# Substitutions in a minibinder against an HTH hxlR-type domain-containing protein

The target is an HTH hxlR-type domain-containing protein from Actinomycetes.

Target sequence: MTRSRAHDPNVCGVTAAIAVIDGKWKTGVLWLLESGPQRPGELRRKLPGLSEKVLTQALREMVEDGLVHREVHDVLPLKTVYSLTDFGRELSELLGPLSDWGHRRLERLAAS

Starting binder sequence: SVRAEVLRRLRNSPEKIESVKEDGGAALDIIVDWLFLEANGGRDDSDAELDALLVEALEVVRAA

Modelled complex:
Amino acid sequence: MTRSRAHDPNVCGVTAAIAVIDGKWKTGVLWLLESGPQRPGELRRKLPGLSEKVLTQALREMVEDGLVHREVHDVLPLKTVYSLTDFGRELSELLGPLSDWGHRRLERLAAS
Amino acid sequence: SVRAEVLRRLRNSPEKIESVKEDGGAALDIIVDWLFLEANGGRDDSDAELDALLVEALEVVRAA
């Protein structure tokens, strides 16, 4: 599917920020990478239920969006390592208070 | 061996081979790591064992 580019002069910054973490798994990837660079297999193990196709697509999109840096070590054997960019780290830090609010909401929903 | 079993499962999985061809080294890392974990009874390998296996697995994908 070819994605067309649309401008909306009323798009606010919050909407733009939410768009780059759209999807179930990207916030989890951001959180995991806060502790340092990781191989994609490590990320997969820490995100149960995530398929290899979904993770590789999410990582590609996050690199394209400037949140994550992909480094390839061409020393044998080949390694691919992902880490946060400065921009991705800024976003991850802003998600902390939002996560706290979300956890409180989840507690309210789980009360019984 | 665990490595031999991983390579056997990869050779017999055209879908996984296609994923590596499409998505490159990240897919290879994810797929090999998962196959190793399954074949190794859920225990993690050392980085050196995984790295050596990745080289062999890449050869399997290239040959397909």

All structures and binding effects described here are predicted by computation, and none has been measured.

## Trial 1: I31Y

Binder I31, in helix 3, rests against target E52. I31Y is expected to lower affinity for the target, so the starting design remains the parent, the design on which further substitutions are made. The variant cannot be placed reliably on the target. The aromatic ring may fit poorly where isoleucine sat.

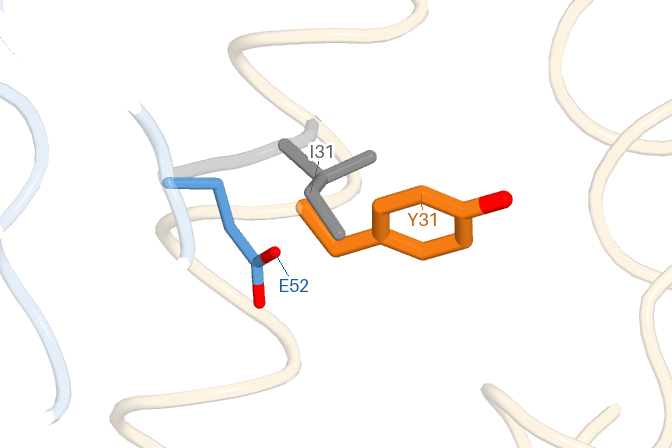
I31Y beside target E52, with the old side chain in gray, the new one in orange and the target in blue. Dashes in these pictures mark polar contacts in a single prediction; some don't hold up in repeat predictions, and the text doesn't count them.

## Trial 2: G25A

Binder G25, in helix 3, grazes target R70 and T80. With G25A, the binder is predicted to hold the target less firmly, and glycine stays. No dependable binding geometry emerges, but even a methyl group may be awkward this close to the target's strands.

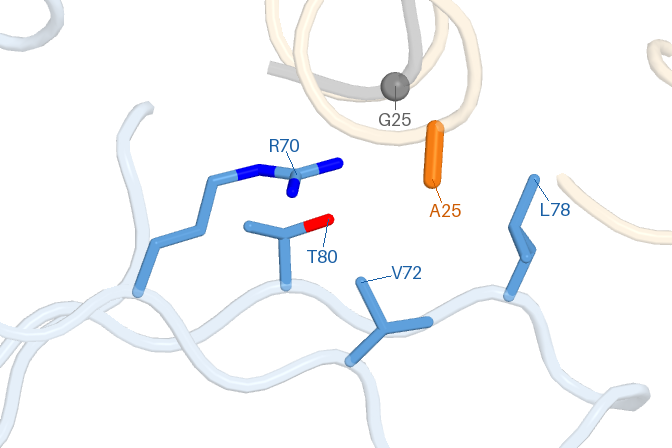
G25A with target R70, V72, L78 and T80.

## Trial 3: A26L+I30V

In binder helix 3, A26 lies against target P40 and Y82, while I30 nestles among target P40, R44, E52 and L55. After A26L+I30V, the computed affinity is lower, and the parent is kept. The arrangement of the complex is uncertain. Leucine could crowd its site or valine could leave a gap, and the two effects cannot be separated.

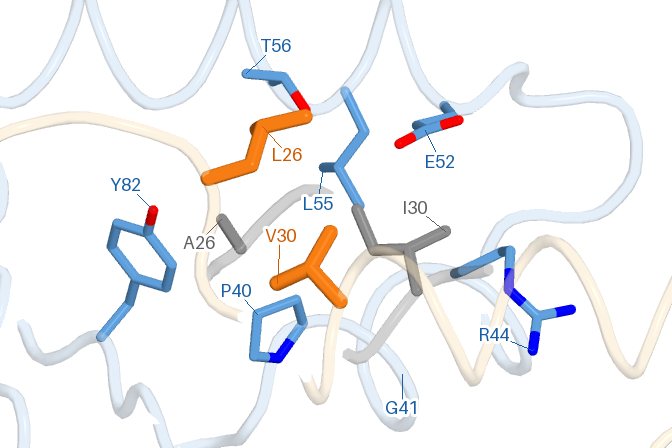
A26L+I30V among target P40, R44, E52, L55 and Y82.

## Trial 4: D44Y

D44, in a binder loop, makes only glancing contact with target R45. The prediction for D44Y is enhanced binding, and the variant becomes the parent.

Tyrosine also just brushes R45. Elsewhere, binder D47 gains a salt bridge to target R39, while binder R43 approaches the like charge of target R45. The benefit may come indirectly from a shift around the loop, since the tyrosine's own contacts do not explain it.

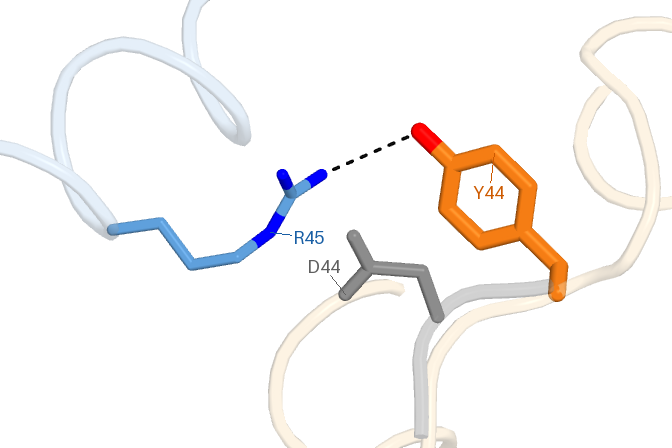
D44Y near target R45.

## Trial 5: G25P

In this parent, binder G25 lightly touches target L78 and T80. G25P leaves predicted affinity diminished and is not carried forward. Proline settles against L78, but the bridge from binder D47 to target R39 disappears, as does the close approach of binder R43 to target R45. The lost bridge, or the constraint proline places on the backbone, may outweigh the added packing.

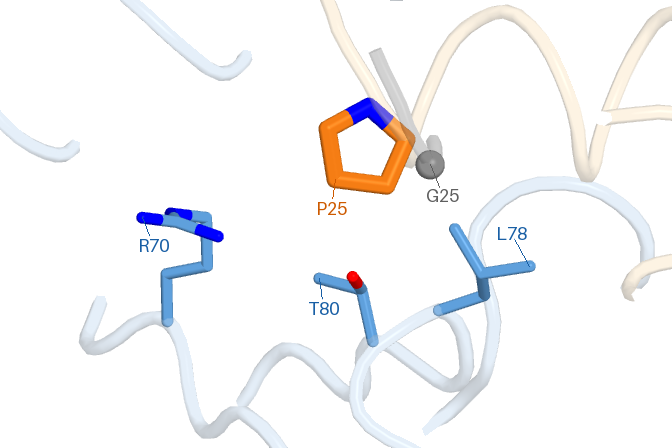
G25P with target R70, L78 and T80.

## Trial 6: L50I

Binder L50, in helix 4, leans on target R39. L50I is predicted to be roughly neutral for binding, and the parent stands.

Isoleucine scarcely reaches R39, and binder D51 loses its salt bridge to that arginine. However, binder D29 now packs against it and binder D33 pairs with its charge. At target R45, binder Y44 gains contact and binder R43 withdraws. These gains and losses plausibly cancel.

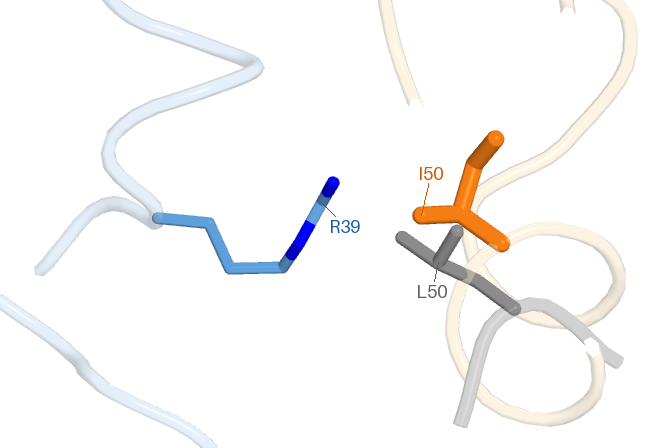
L50I beside target R39.

## Trial 7: A27N+D29L+I30Y

Binder A27 touches target E52, and binder I30 fills the site between target P40, R44, E52 and L55. Binder D29 forms a salt bridge with target R39, rests on P40 and hydrogen-bonds to the backbone of G41. A27N+D29L+I30Y is expected to lower affinity sharply and is set aside.

No trustworthy model of the complex results. Leucine can make neither of the aspartate's polar interactions, and tyrosine may overfill its site, but no single substitution can be blamed.

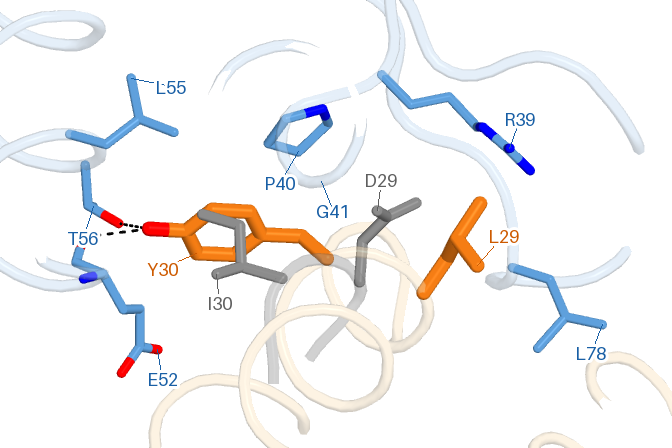
D29L+I30Y with target R39, P40, G41, E52 and L55.

## Trial 8: S19N+A26V+L50D

Binder S19, in helix 2, skims target E52 and K53, while binder A26 and L50 lie against target P40 and R39, respectively. With S19N+A26V+L50D, the binder is predicted to hold the target far less firmly, so the parent is unchanged.

The variant's placement is unresolved. Valine and aspartate both favor helices less than the residues they replace, which could contribute. An acid introduced near R39 does not appear sufficient to rescue the combination.

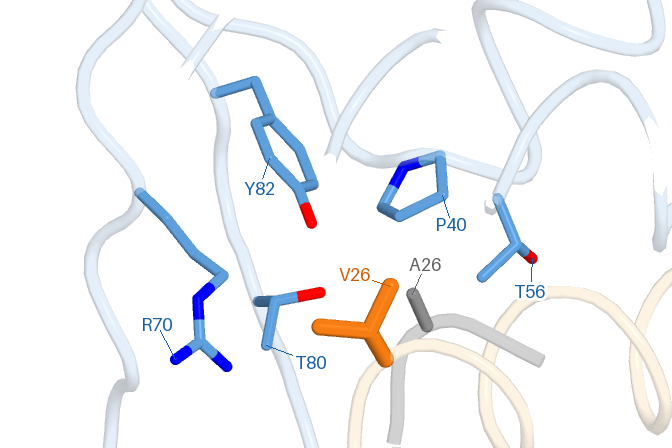
A26V with target P40, T56, R70, T80 and Y82.

## Trial 9: L37V

Binder L37, in helix 3, has no persistent target contact in this parent. After L37V, the modelled affinity is about the same, and leucine is retained. Valine just reaches target R45. Binder D47 loses its bridge to target R39 and nears the like charge of target E42, while binder R43 moves away from target R45. The position seems to tolerate a smaller side chain, perhaps because it is peripheral.

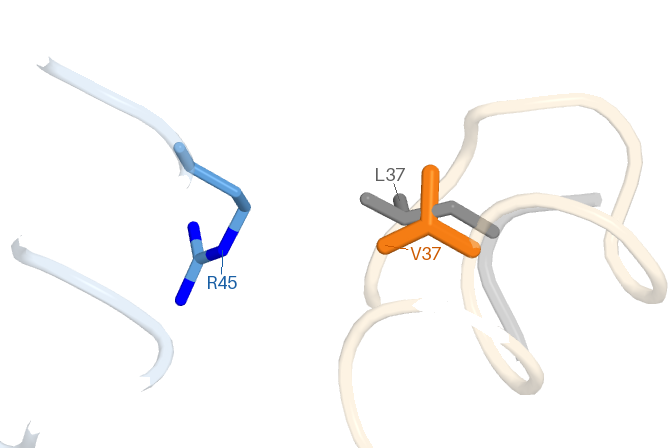
L37V near target R45.

## Trial 10: D29A+I31L

Binder D29 engages target R39, P40 and G41, and binder I31 contacts target E52. The prediction for D29A+I31L is greatly reduced binding, and neither substitution is kept. No clear binding mode is found. Alanine gives up both the salt bridge and the side-chain hydrogen bond, a likely cost, although the altered shape at position 31 may also matter.

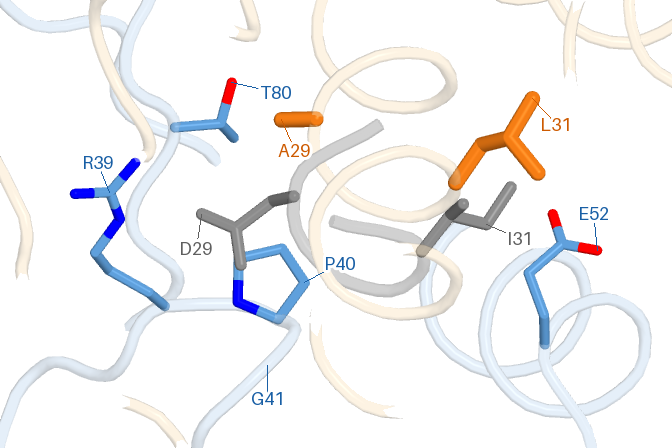
D29A+I31L with target R39, P40, G41 and E52.

## Trial 11: D33S+V55K+L58M

Binder D33, in helix 3, sits against target G41 and forms a salt bridge with target R45. In binder helix 4, V55 brushes target L76 and L58 rests on target L78. D33S+V55K+L58M leaves predicted affinity much diminished, and the parent stays.

The new contacts cannot be assigned with confidence. Removing an acid and adding a lysine may both work against recognition of this basic surface.

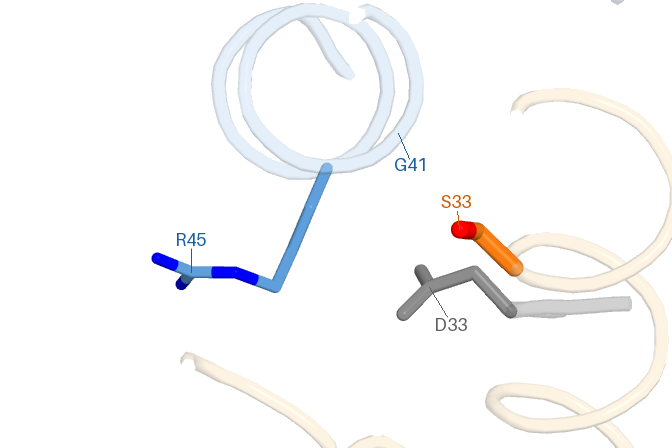
D33S beside target G41 and R45.

## Trial 12: D29S+I30N+L50D

Binder D29 and L50 both contact target R39, and binder I30 lies among target P40, R44, E52 and L55. D29S+I30N+L50D is predicted to be strongly detrimental to binding and is dropped. The modelling settles on no reliable complex. Serine lacks the charge for a salt bridge, and the other two substitutions put polar groups where hydrocarbon packed, so any of the three could contribute.

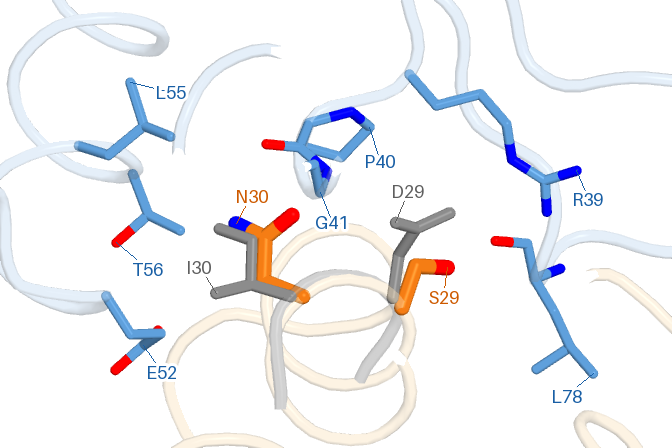
D29S+I30N, laid onto the parent's pose, with target R39, P40, G41, E52 and L55.

## Trial 13: D33L

Here binder D33, which contacts target G41 and pairs with target R45, changes alone. D33L is expected to lower affinity greatly, so aspartate remains. Although the bound geometry is uncertain, the loss can be assigned to this one position. Leucine branches as aspartate does but has no charge, suggesting that the carboxylate is what suits the site.

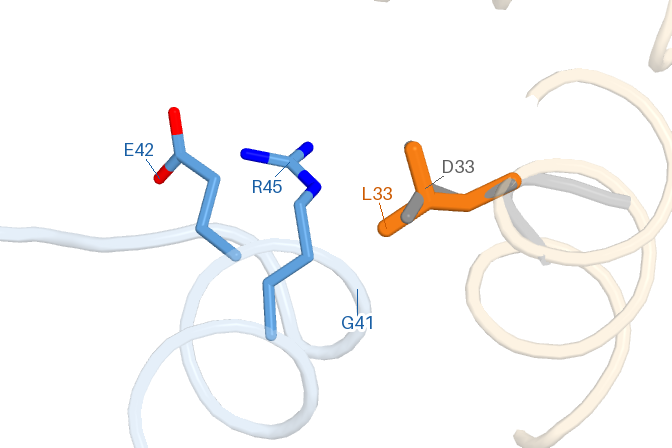
D33L, laid onto the parent's pose, with target G41, E42 and R45.

## Trial 14: G25P+W34D+Y44P

Binder G25 grazes target L78 and T80, binder W34 in helix 3 lies against target R44, and binder Y44 brushes target R45. With G25P+W34D+Y44P, the binder is predicted to hold the target more firmly, and all three pass into the new parent.

Binder P25 packs against target L78, and binder D34 forms a salt bridge with target R44. Binder P44 has no lasting contact, though its neighbor R43 now rests on target R45. The new bridge is a plausible source of the gain, but it is not tested alone. Because G25P by itself is unfavorable on the same parent, the benefit presumably depends on one or both of its companions.

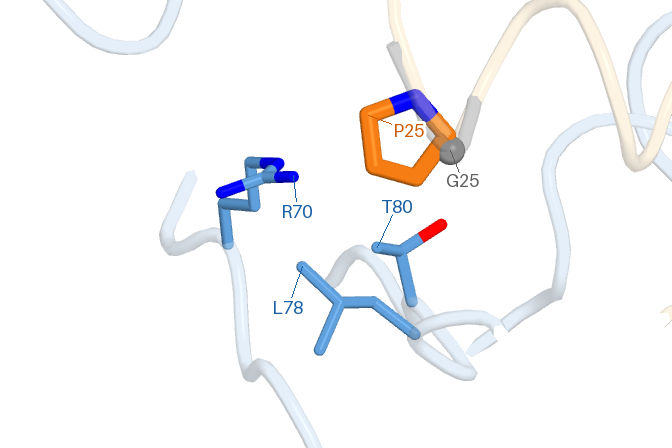
G25P with target R70, L78 and T80.

## Trial 15: A26D+D45P

Binder A26 lies against target P40 and Y82, whereas D45, in the binder loop, makes no consistent target contact. After A26D+D45P, the computed affinity is much higher, and this variant becomes the parent.

Binder D26 preserves the packing of alanine while adding a salt bridge to target R70 and hydrogen bonds to target T80 and Y82. The leucine and valine tried here earlier could offer neither. Binder P45 has no stable contact, but binder L37 and P44 now pack against target R45 as binder R43 leaves it, and binder D34 adds packing with target R44. The polar network at position 26 is the most direct explanation, although proline may help by reshaping the loop and easing repulsion.

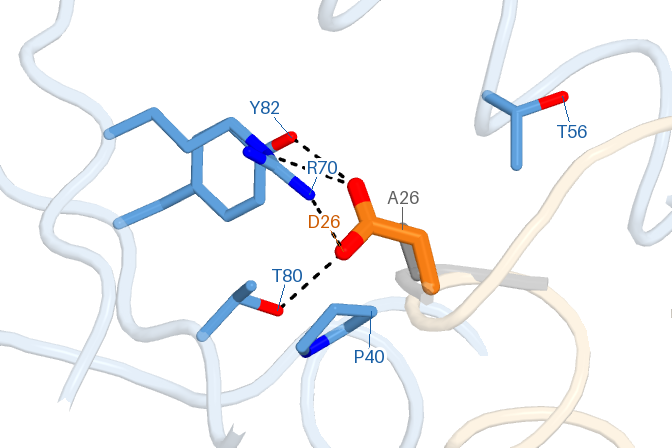
A26D with target P40, T56, R70, T80 and Y82.

## Trial 16: E22D

Binder E22, in helix 2, forms a salt bridge with target K53. The prediction for E22D is essentially unchanged binding, and the parent keeps glutamate. Aspartate makes the same bridge, probably because the flexible lysine can accommodate a shorter partner.

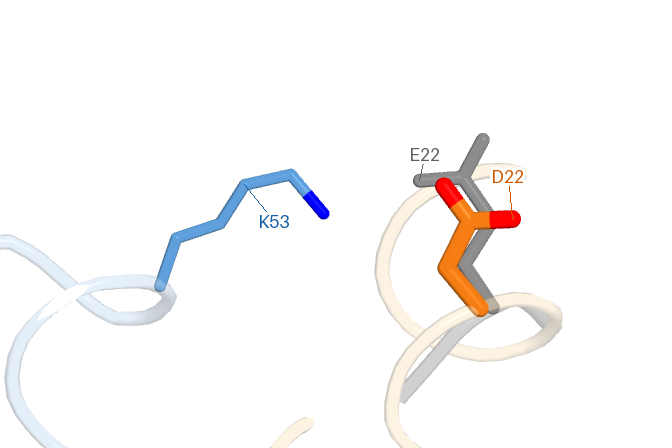
E22D beside target K53.

## Trial 17: I30R+D34E+L58W

Binder I30 contacts target P40, R44, E52 and L55, and binder D34 both packs and pairs with target R44. Binder L58 has no persistent contact in this parent. I30R+D34E+L58W leaves predicted affinity diminished and is not adopted.

Binder R30 lies against target P40, G41, R44 and E52, forms a salt bridge with E52 and hydrogen-bonds to T56, but it lacks the contact with L55. Binder W58 rests on target L78 and hydrogen-bonds to its backbone. Meanwhile, binder E34 makes no steady contact, binder E22 loses target K53, and binder A27 loses target E52. The new interactions apparently fail to repay those given up.

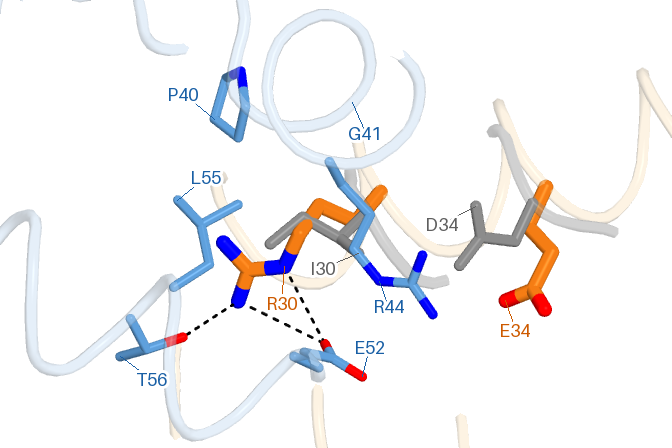
I30R+D34E with target P40, G41, R44, E52, L55 and T56.

## The resulting design and what the target wants

The best design of the series comes from trial 15. It differs from the start by G25P+A26D+W34D+D44P+D45P and is predicted to bind far better, with a confidently modelled interface.

Final binder sequence: SVRAEVLRRLRNSPEKIESVKEDGPDALDIIVDDLFLEANGGRPPSDAELDALLVEALEVVRAA

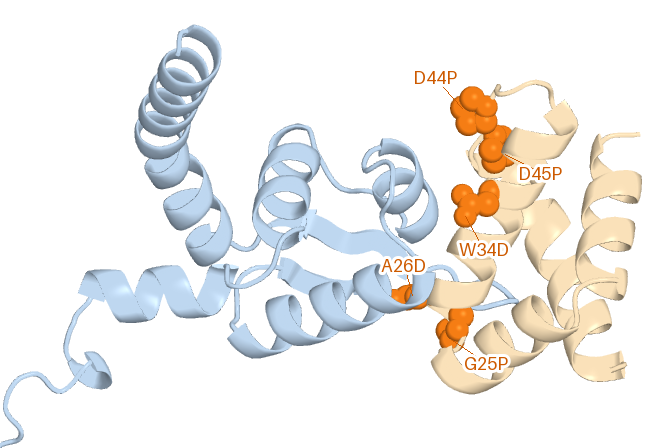
The whole final complex, with the target in pale blue, the binder in pale orange and the side chains that differ from the start as orange spheres.

The predictions favor an acidic face on binder helix 3, matched to the target's arginines. Binder D26 pairs with target R70 and hydrogen-bonds to T80 and Y82. Binder D29 engages target R39 and the backbone of G41, while binder D33 and D34 pair with target R45 and R44, respectively. The case is clearest for D33, as the other three change only in combinations. Among these acids, isoleucine at binder position 30 supplies nonpolar packing against target P40 and L55, and every combination that replaces it is predicted to bind less well.

The flanking helices extend the charge pattern. Binder E22 and D23 meet target K53, with either acid serving at position 22, and binder D47 and D51 meet target R39 and K79. Aliphatic side chains complete the surface, with binder L37 on target R45, binder L50 on target R39, and binder L54 and V55 on target P77. Conservative exchanges at positions 37 and 50 appear to be tolerated.

The predictions disfavor designs that remove the charge from binder position 29 or 33, put tyrosine at 31, or replace G25 with alanine or proline alone. Combinations carrying a larger hydrophobic residue at 26 or aspartate at 50 also fare poorly, and the prolines at 25, 44 and 45 are supported only alongside their accompanying substitutions. Overall, the models favor carboxylates placed within reach of particular basic residues on the target, with the nonpolar packing between them preserved.